A binder for this site on 2-isopropylmalate synthase from Betaproteobacteria has two kinds of chemistry to satisfy. An exposed β-strand edge offers backbone hydrogen bonds, while the helices beside it present a hydrophobic patch bordered by polar and acidic groups.

Target sequence: MNAEGAEHQDNQFQFISLAQQSETGERPHASVVFSNAGREIKASSDGNGPVDASFKAIESEVKSGAEMVLYSVNAISGSTESQGEVTVRLQRSGRVVNGVGADPDIVVASAKAYLSALNKLHSNQEVVAAQG

Starting 72-residue minibinder: MIKVKKKELSEFDLMFLLVRYLMFSQGAKNIKVVFNKKEGYFEVEIDGKKYKYTTKELIEFLIKKGLISIEN

A model of the two together, with the target as the first chain:
Amino acid sequence: MNAEGAEHQDNQFQFISLAQQSETGERPHASVVFSNAGREIKASSDGNGPVDASFKAIESEVKSGAEMVLYSVNAISGSTESQGEVTVRLQRSGRVVNGVGADPDIVVASAKAYLSALNKLHSNQEVVAAQG
Amino acid sequence: MIKVKKKELSEFDLMFLLVRYLMFSQGAKNIKVVFNKKEGYFEVEIDGKKYKYTTKELIEFLIKKGLISIEN
Repeated sequence: MNAEGAEHQDNQFQFISLAQQSETGERPHASVVFSNAGREIKASSDGNGPVDASFKAIESEVKSGAEMVLYSVNAISGSTESQGEVTVRLQRSGRVVNGVGADPDIVVASAKAYLSALNKLHSNQEVVAAQG
Repeated sequence: MIKVKKKELSEFDLMFLLVRYLMFSQGAKNIKVVFNKKEGYFEVEIDGKKYKYTTKELIEFLIKKGLISIEN
């Protein structure tokens, strides 16, 4: 049991898979598959690099309107595998949230972190609206 | 090798390329990189040693290492 046992709504967006394509003379392209409340979404975009393309792909479908204000990579290399942990900090309407994702592939870890941050923005919407 | 136009590679991908280079080409075991968007610099920690790079410095480093090239 994780300390996040009360976070069912925090899993609205769940990562499924990522494919990236980088050919000589072509724009980097990413295809990200994720679920939105159990519904599979296939998102794709070009970008200024595979990480950027992945973020744009996700945002093109979610349309959160959030701004990324921090991007952090923590990578550990082991004898048989390496692990990357990515933190994405998103800001929207003065609210700031962090998402975390981990994967041996930093592009995948980044997509996971972005979706994690979007989950936090989604679950925190109710708090902001209740002010008014 | 990633070829980019004069339009800049994203800061995310500069960090991605730097981390991959440090792990696979330099044998670094623990890497932390943070981009501070407000200040416009990258904070890099490599096996406990801390460094700071501007975006320009990081781009120049990656070009020098042959990880990116700029097309006119």

The binder pairs its second strand with target residues Tyr71 to Ala75 and lays its first helix across target Val51, Phe55 and Ile106. All structures here are computed, and every effect on binding is a judgment from the modelled interface rather than a measurement. Each variant is built on and compared with the template, the best design so far.

## Variant 1: S10P+F12H

Binder Ser10, in a loop, touches target Asn48 and Asp52, while Phe12, on the helix, sits among target Val51, Asp52, Phe55, Met68 and Tyr71. Predicted affinity is higher, and both mutations enter the template.

Pro10 keeps the packing but loses a backbone hydrogen bond to target Asn48. His12 retains the old ring's neighbours and adds a hydrogen bond to target Asp52. Partnering that carboxylate may explain the improvement, though neither mutation is tested alone.

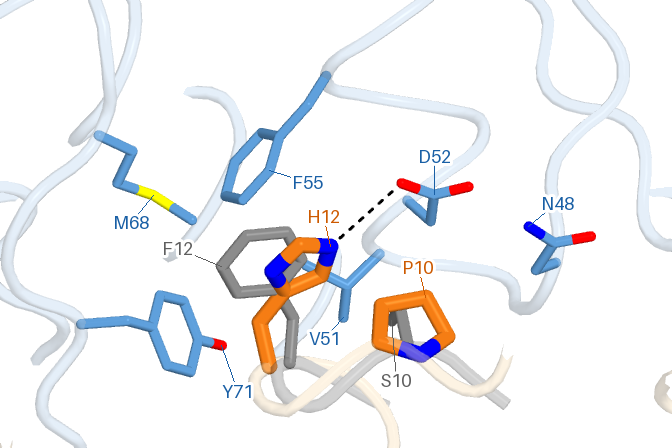
S10P+F12H near target Asn48, Asp52 and Phe55, with old side chains gray, new ones orange and target residues blue. Throughout, dashed lines are the polar contacts of just the one model drawn; the text counts only contacts that most of the models share.

## Variant 2: D13M+N30I

Asp13, on the binder helix, hydrogen-bonds to the backbone of target Val51 and Asp52; strand residue Asn30 grazes target Ala75 and Ile76. Predicted affinity is about the same, so the template stays.

The binder shifts, placing Met13 against target Asn48 and Asp52, and Ile30 against target Ile76. New packing may offset the lost hydrogen bonds.

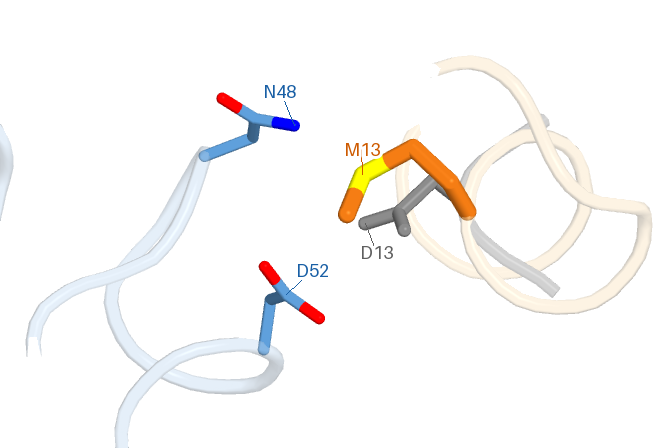
D13M beside target Asn48 and Asp52, with the old binder laid onto the new pose.

## Variant 3: F16M+F35Y

Binder Phe16 reaches from the helix to target Pro50, Val51, Ile106 and Val107, and Phe35 pairs with the backbone of target Tyr71. The prediction hardly moves, and neither mutation is kept.

Both replacements preserve these contacts, suggesting that the hydrophobic patch does not require an aromatic ring.

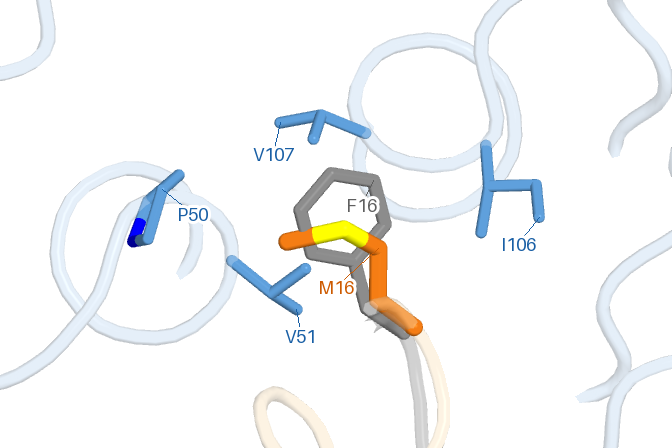
F16M among target Pro50, Val51, Ile106 and Val107.

## Variant 4: D13A+F16Y+I31V

Binder Asp13 bonds to the target backbone, Phe16 covers the hydrophobic patch, and strand residue Ile31 pairs with target Ala75. The result is a predicted loss.

Val31 keeps the pairing, but Ala13 cannot make aspartate's hydrogen bonds and Tyr16 loses target Ile106. A hydroxyl may also sit poorly on this nonpolar surface.

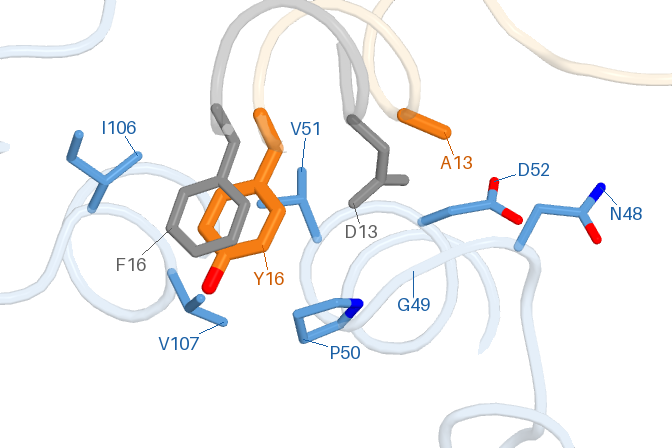
D13A and F16Y near target Val51, Asp52 and Ile106.

## Variant 5: E8M+H12L+F16H

Binder loop residue Glu8 has a backbone hydrogen bond with target Asn48, His12 bonds to target Asp52, and Phe16 covers the patch. Predicted affinity is much lower.

Met8 rests on target Arg27 and Asn48, Leu12 loses target Asp52, and His16 reaches only target Ile106. Polarity has probably moved from where it has a partner to where it has none.

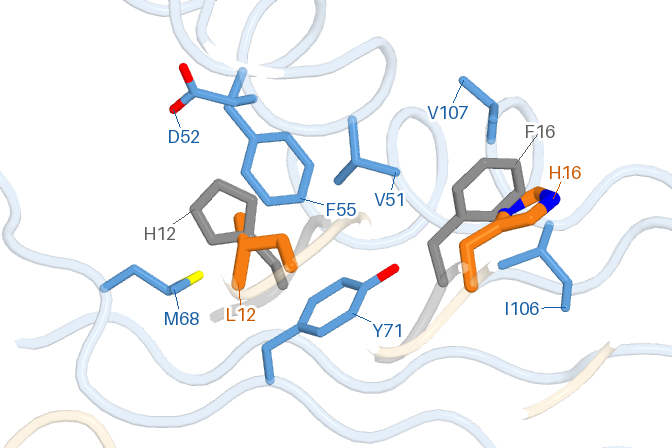
H12L and F16H near target Val51, Asp52 and Ile106.

## Variant 6: E8M+A28L+V34I

In the binder's loops, Glu8 bonds to target Asn48 and Ala28 brushes target Ser77; on the strand, Val34 touches target Leu70 and Ser72. A predicted loss follows.

Met8 finds no steady partner, Leu28 adds no contact, and Ile34 loses target Ser72. Either missing contact could contribute.

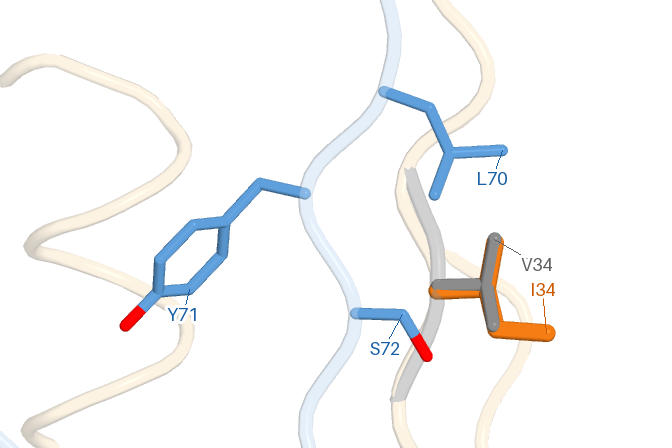
V34I beside target Leu70, Tyr71 and Ser72.

## Variant 7: F24I+N30S+I31F

Binder Phe24, on the helix, grazes target Ser82, Asn30 skims target Ala75 and Ile76, and Ile31 pairs with target Ala75. This combination has lower predicted affinity.

Ser30 and Phe31 gain packing on target Ile76 and Ala75, while Ile24 makes no lasting contact and binder Met23 leaves target Ser77. These mixed changes offer no clear explanation.

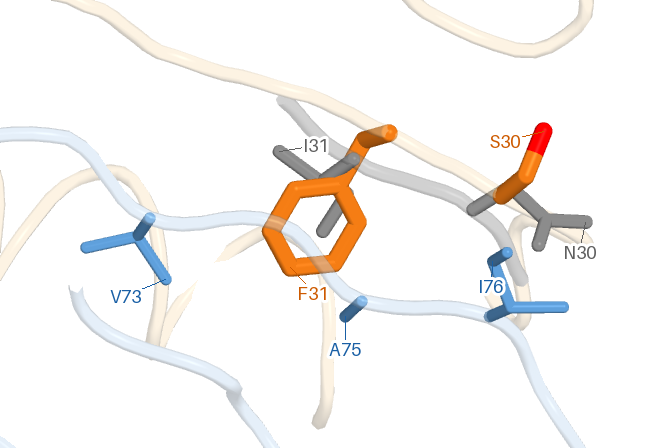
N30S and I31F beside target Val73, Ala75 and Ile76.

## Variant 8: D13F+V19K+K32Q

On the binder helix, Asp13 bonds to the target backbone and Val19 lies against target Val73 and Ile106; strand residue Lys32 brushes target Val73 and Asn74. The predicted loss is large.

The binder can no longer be placed reliably. Burying lysine's charge among hydrophobic residues is a plausible cause, as is replacing aspartate with a bulky ring.

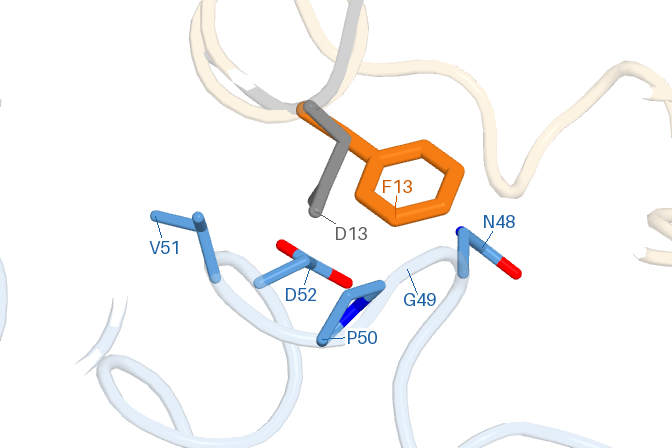
D13F near target Val51 and Asp52, with the variant laid onto the template's pose.

## Variant 9: H12L+D13W

Binder His12 and Asp13 together supply hydrogen bonds around target Val51 and Asp52. Predicted affinity is far lower.

Leu12 keeps only the nonpolar contacts, and Trp13 lies against target Asn48, Gly49 and Pro50. Packing apparently cannot replace both polar anchors.

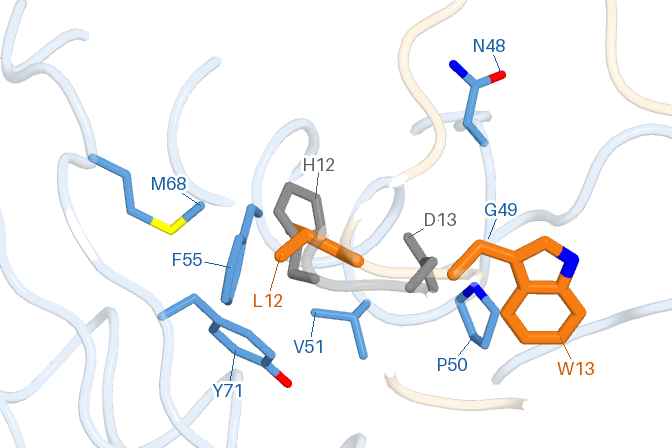
H12L+D13W near target Asn48, Pro50, Val51 and Phe55.

## Variant 10: F24M+K32E

Binder Phe24 and Lys32 make only glancing contact, the first with target Ser82 and the second with target Val73 and Asn74. Changing them brings a predicted loss.

Met24 has no stable contact and Glu32 stays peripheral. Binder Phe35 loses its backbone bond to target Tyr71, so the strand pairing may be weakened indirectly.

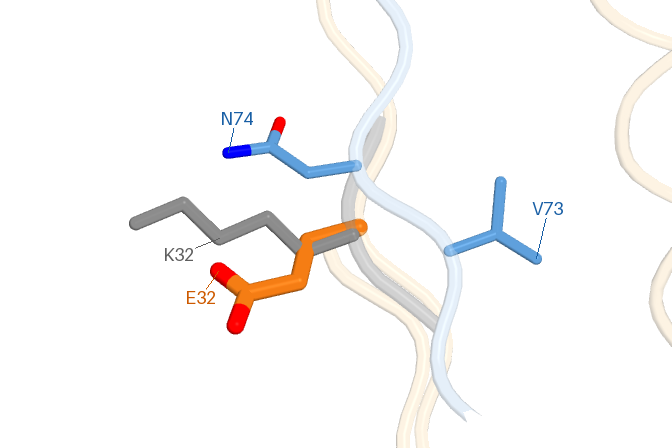
K32E beside target Val73 and Asn74.

## Variant 11: E8Y+D13S+V34L

Binder Glu8 bonds to target Asn48, Asp13 to target Val51 and Asp52, and Val34 spans target Leu70 and Ser72. Predicted affinity ends up much lower.

Tyr8 only grazes target Asn48, Ser13 bonds to that residue's backbone instead of its former partners, and Leu34 loses target Ser72. These losses probably add up.

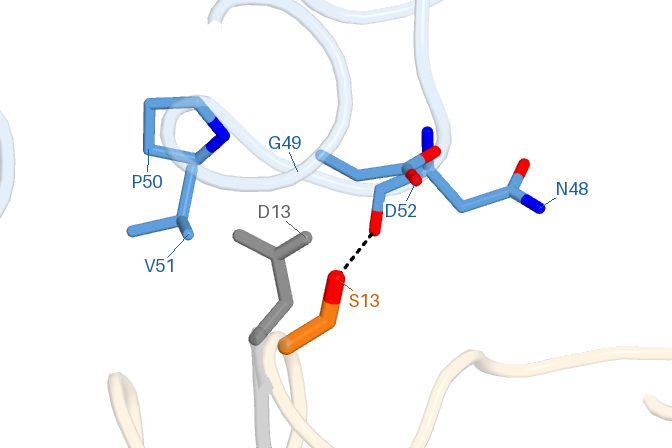
D13S near target Asn48, Val51 and Asp52.

## Variant 12: H12I+D13S

Binder His12 engages the side chain of target Asp52, and Asp13 the backbone there. The pair of mutations gives lower predicted affinity.

Ile12 retains the hydrophobic neighbours and Ser13 bonds to target Asn48. Neither engages target Asp52, which is the likely cost.

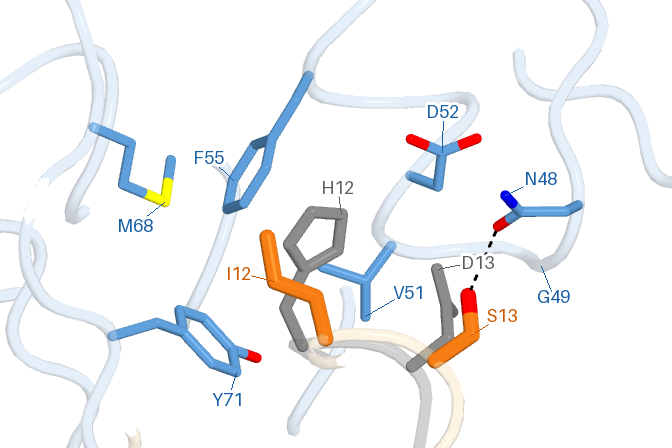
H12I+D13S near target Asn48, Asp52 and Phe55.

## Variant 13: F24Y

Binder Phe24 only just reaches target Ser82. Predicted affinity is essentially unchanged, and the template stands.

Tyr24 has no persistent target contact, so its hydroxyl presumably has little to offer.

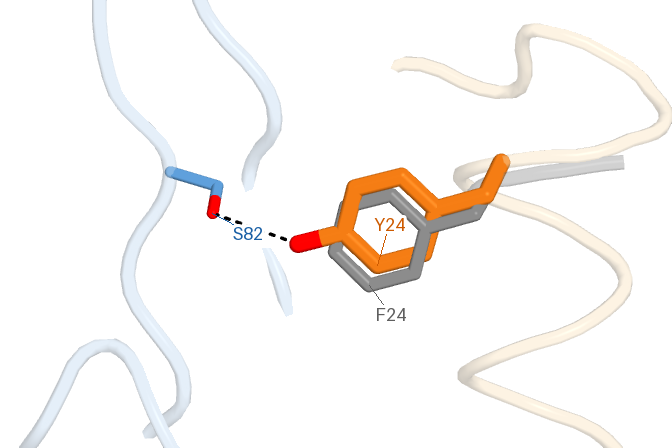
F24Y near target Ser82.

## Variant 14: P10G+M23Q+I31A

Binder Pro10 rests on target Asn48 and Asp52, helix residue Met23 touches target Ser77 and Ser82, and Ile31 pairs with target Ala75. A large predicted loss results.

No dependable binding arrangement emerges. Glycine adds flexibility and alanine favors strands less than isoleucine does, so the binder's own shape may suffer.

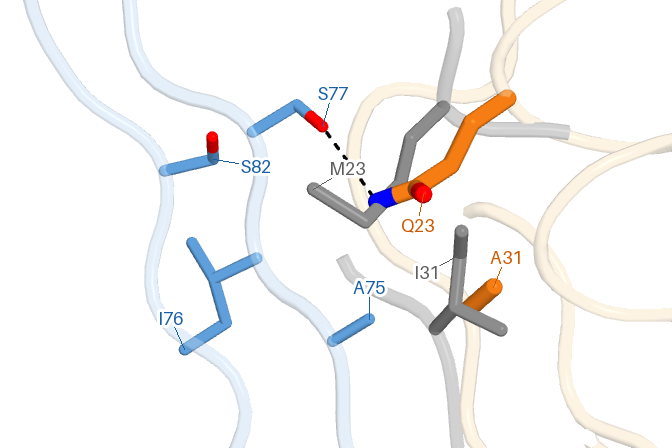
M23Q and I31A with target Ala75, Ser77 and Ser82.

## Variant 15: M23Q

Binder Met23 holds a nonpolar side chain against target Ser77 and Ser82. The mutation yields a predicted gain and joins the template.

Gln23 hydrogen-bonds to target Ser77, and its amide probably suits this polar rim better. This points to P10G, I31A or their combination with M23Q as the trouble in variant 14.

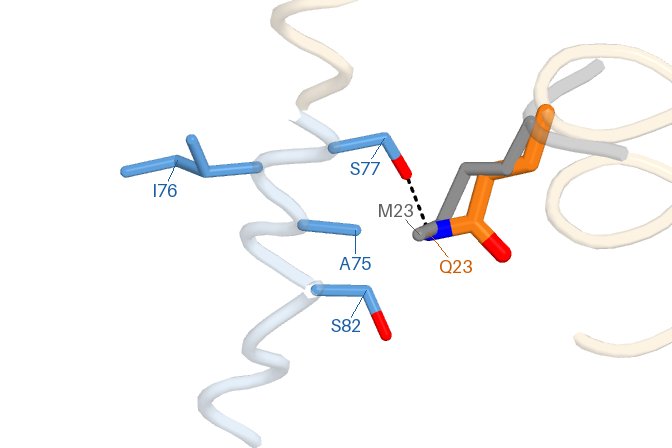
M23Q beside target Ser77 and Ser82.

## Variant 16: A28S+I31R+V33L

Binder Ala28 brushes target Ser77, while Ile31 and Val33 pair with target Ala75 and Val73. Predicted affinity is sharply lower.

The pairing survives, but Arg31 now bonds to target Ser77 and binder Gln23 no longer does. Competition for that serine, or extra bulk along the strand, may be responsible.

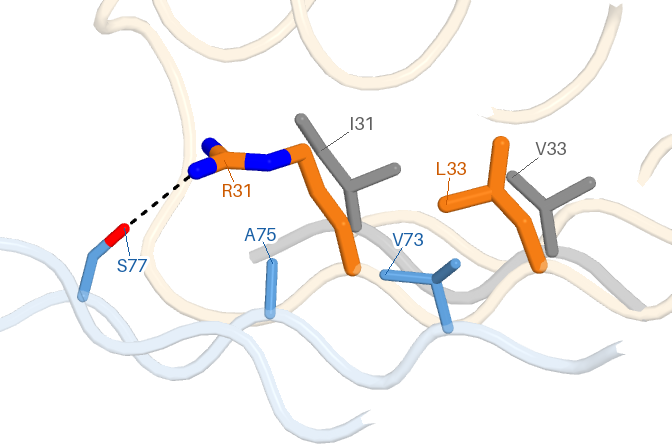
I31R and V33L beside target Val73, Ala75 and Ser77.

## Variant 17: E8K+F16L+N30E

In this template, binder Glu8 contacts target Asn48 and forms a salt bridge with target Arg27. Binder Phe16 covers the hydrophobic patch, and Asn30 grazes target Ala75 and Ile76. Predicted affinity is higher, and all three mutations are kept.

Lys8 retains only the backbone bond to target Asn48, Leu16 touches the same residues as phenylalanine, and Glu30 remains marginal. Leucine may fit better, but the contacts do not explain the gain.

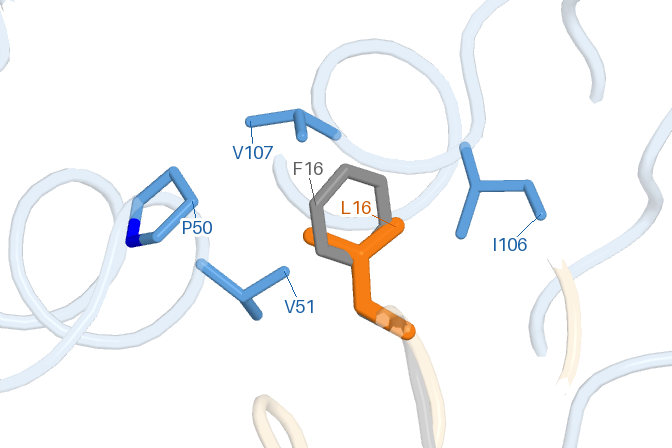
F16L among target Pro50, Val51, Ile106 and Val107.

## What the target wants

The best design is variant 17, which carries E8K+S10P+F12H+F16L+M23Q+N30E. Its interface is confidently modelled, and its predicted affinity is far higher than the starting design's.

Final sequence: MIKVKKKKLPEHDLMLLLVRYLQFSQGAKEIKVVFNKKEGYFEVEIDGKKYKYTTKELIEFLIKKGLISIEN

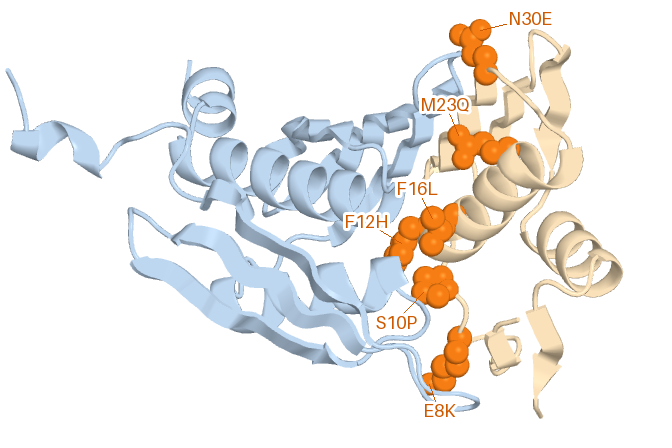
The final complex, with the target pale blue, the binder pale orange and side chains that differ from the start as orange spheres.

The predictions favor a binder whose residues 29 to 37 pair with the target's strand edge, retaining Ile31, Val33 and Val34. Every variant that replaces one of these fares worse, although always alongside other mutations. On the helix, the predictions favor nonpolar side chains at positions 16 and 19 against target Ile106 and its neighbours, with leucine, phenylalanine or methionine serving at 16.

Around that core, they favor matched polar groups: binder His12 with target Asp52, binder Asp13 with the backbone of target Val51 and Asp52, and binder Gln23 with target Ser77. Only Gln23's benefit is isolated. Binder Arg20 and Lys37 add salt bridges to target Asp105 and Glu67, though their value is untested.

The combined mutations suggest avoiding polar or charged groups on the hydrophobic patch, aliphatic residues at position 12, and glycine at 10. Replacing Asp13 also looks risky, since predicted affinity holds only in the methionine variant, where the binder shifts.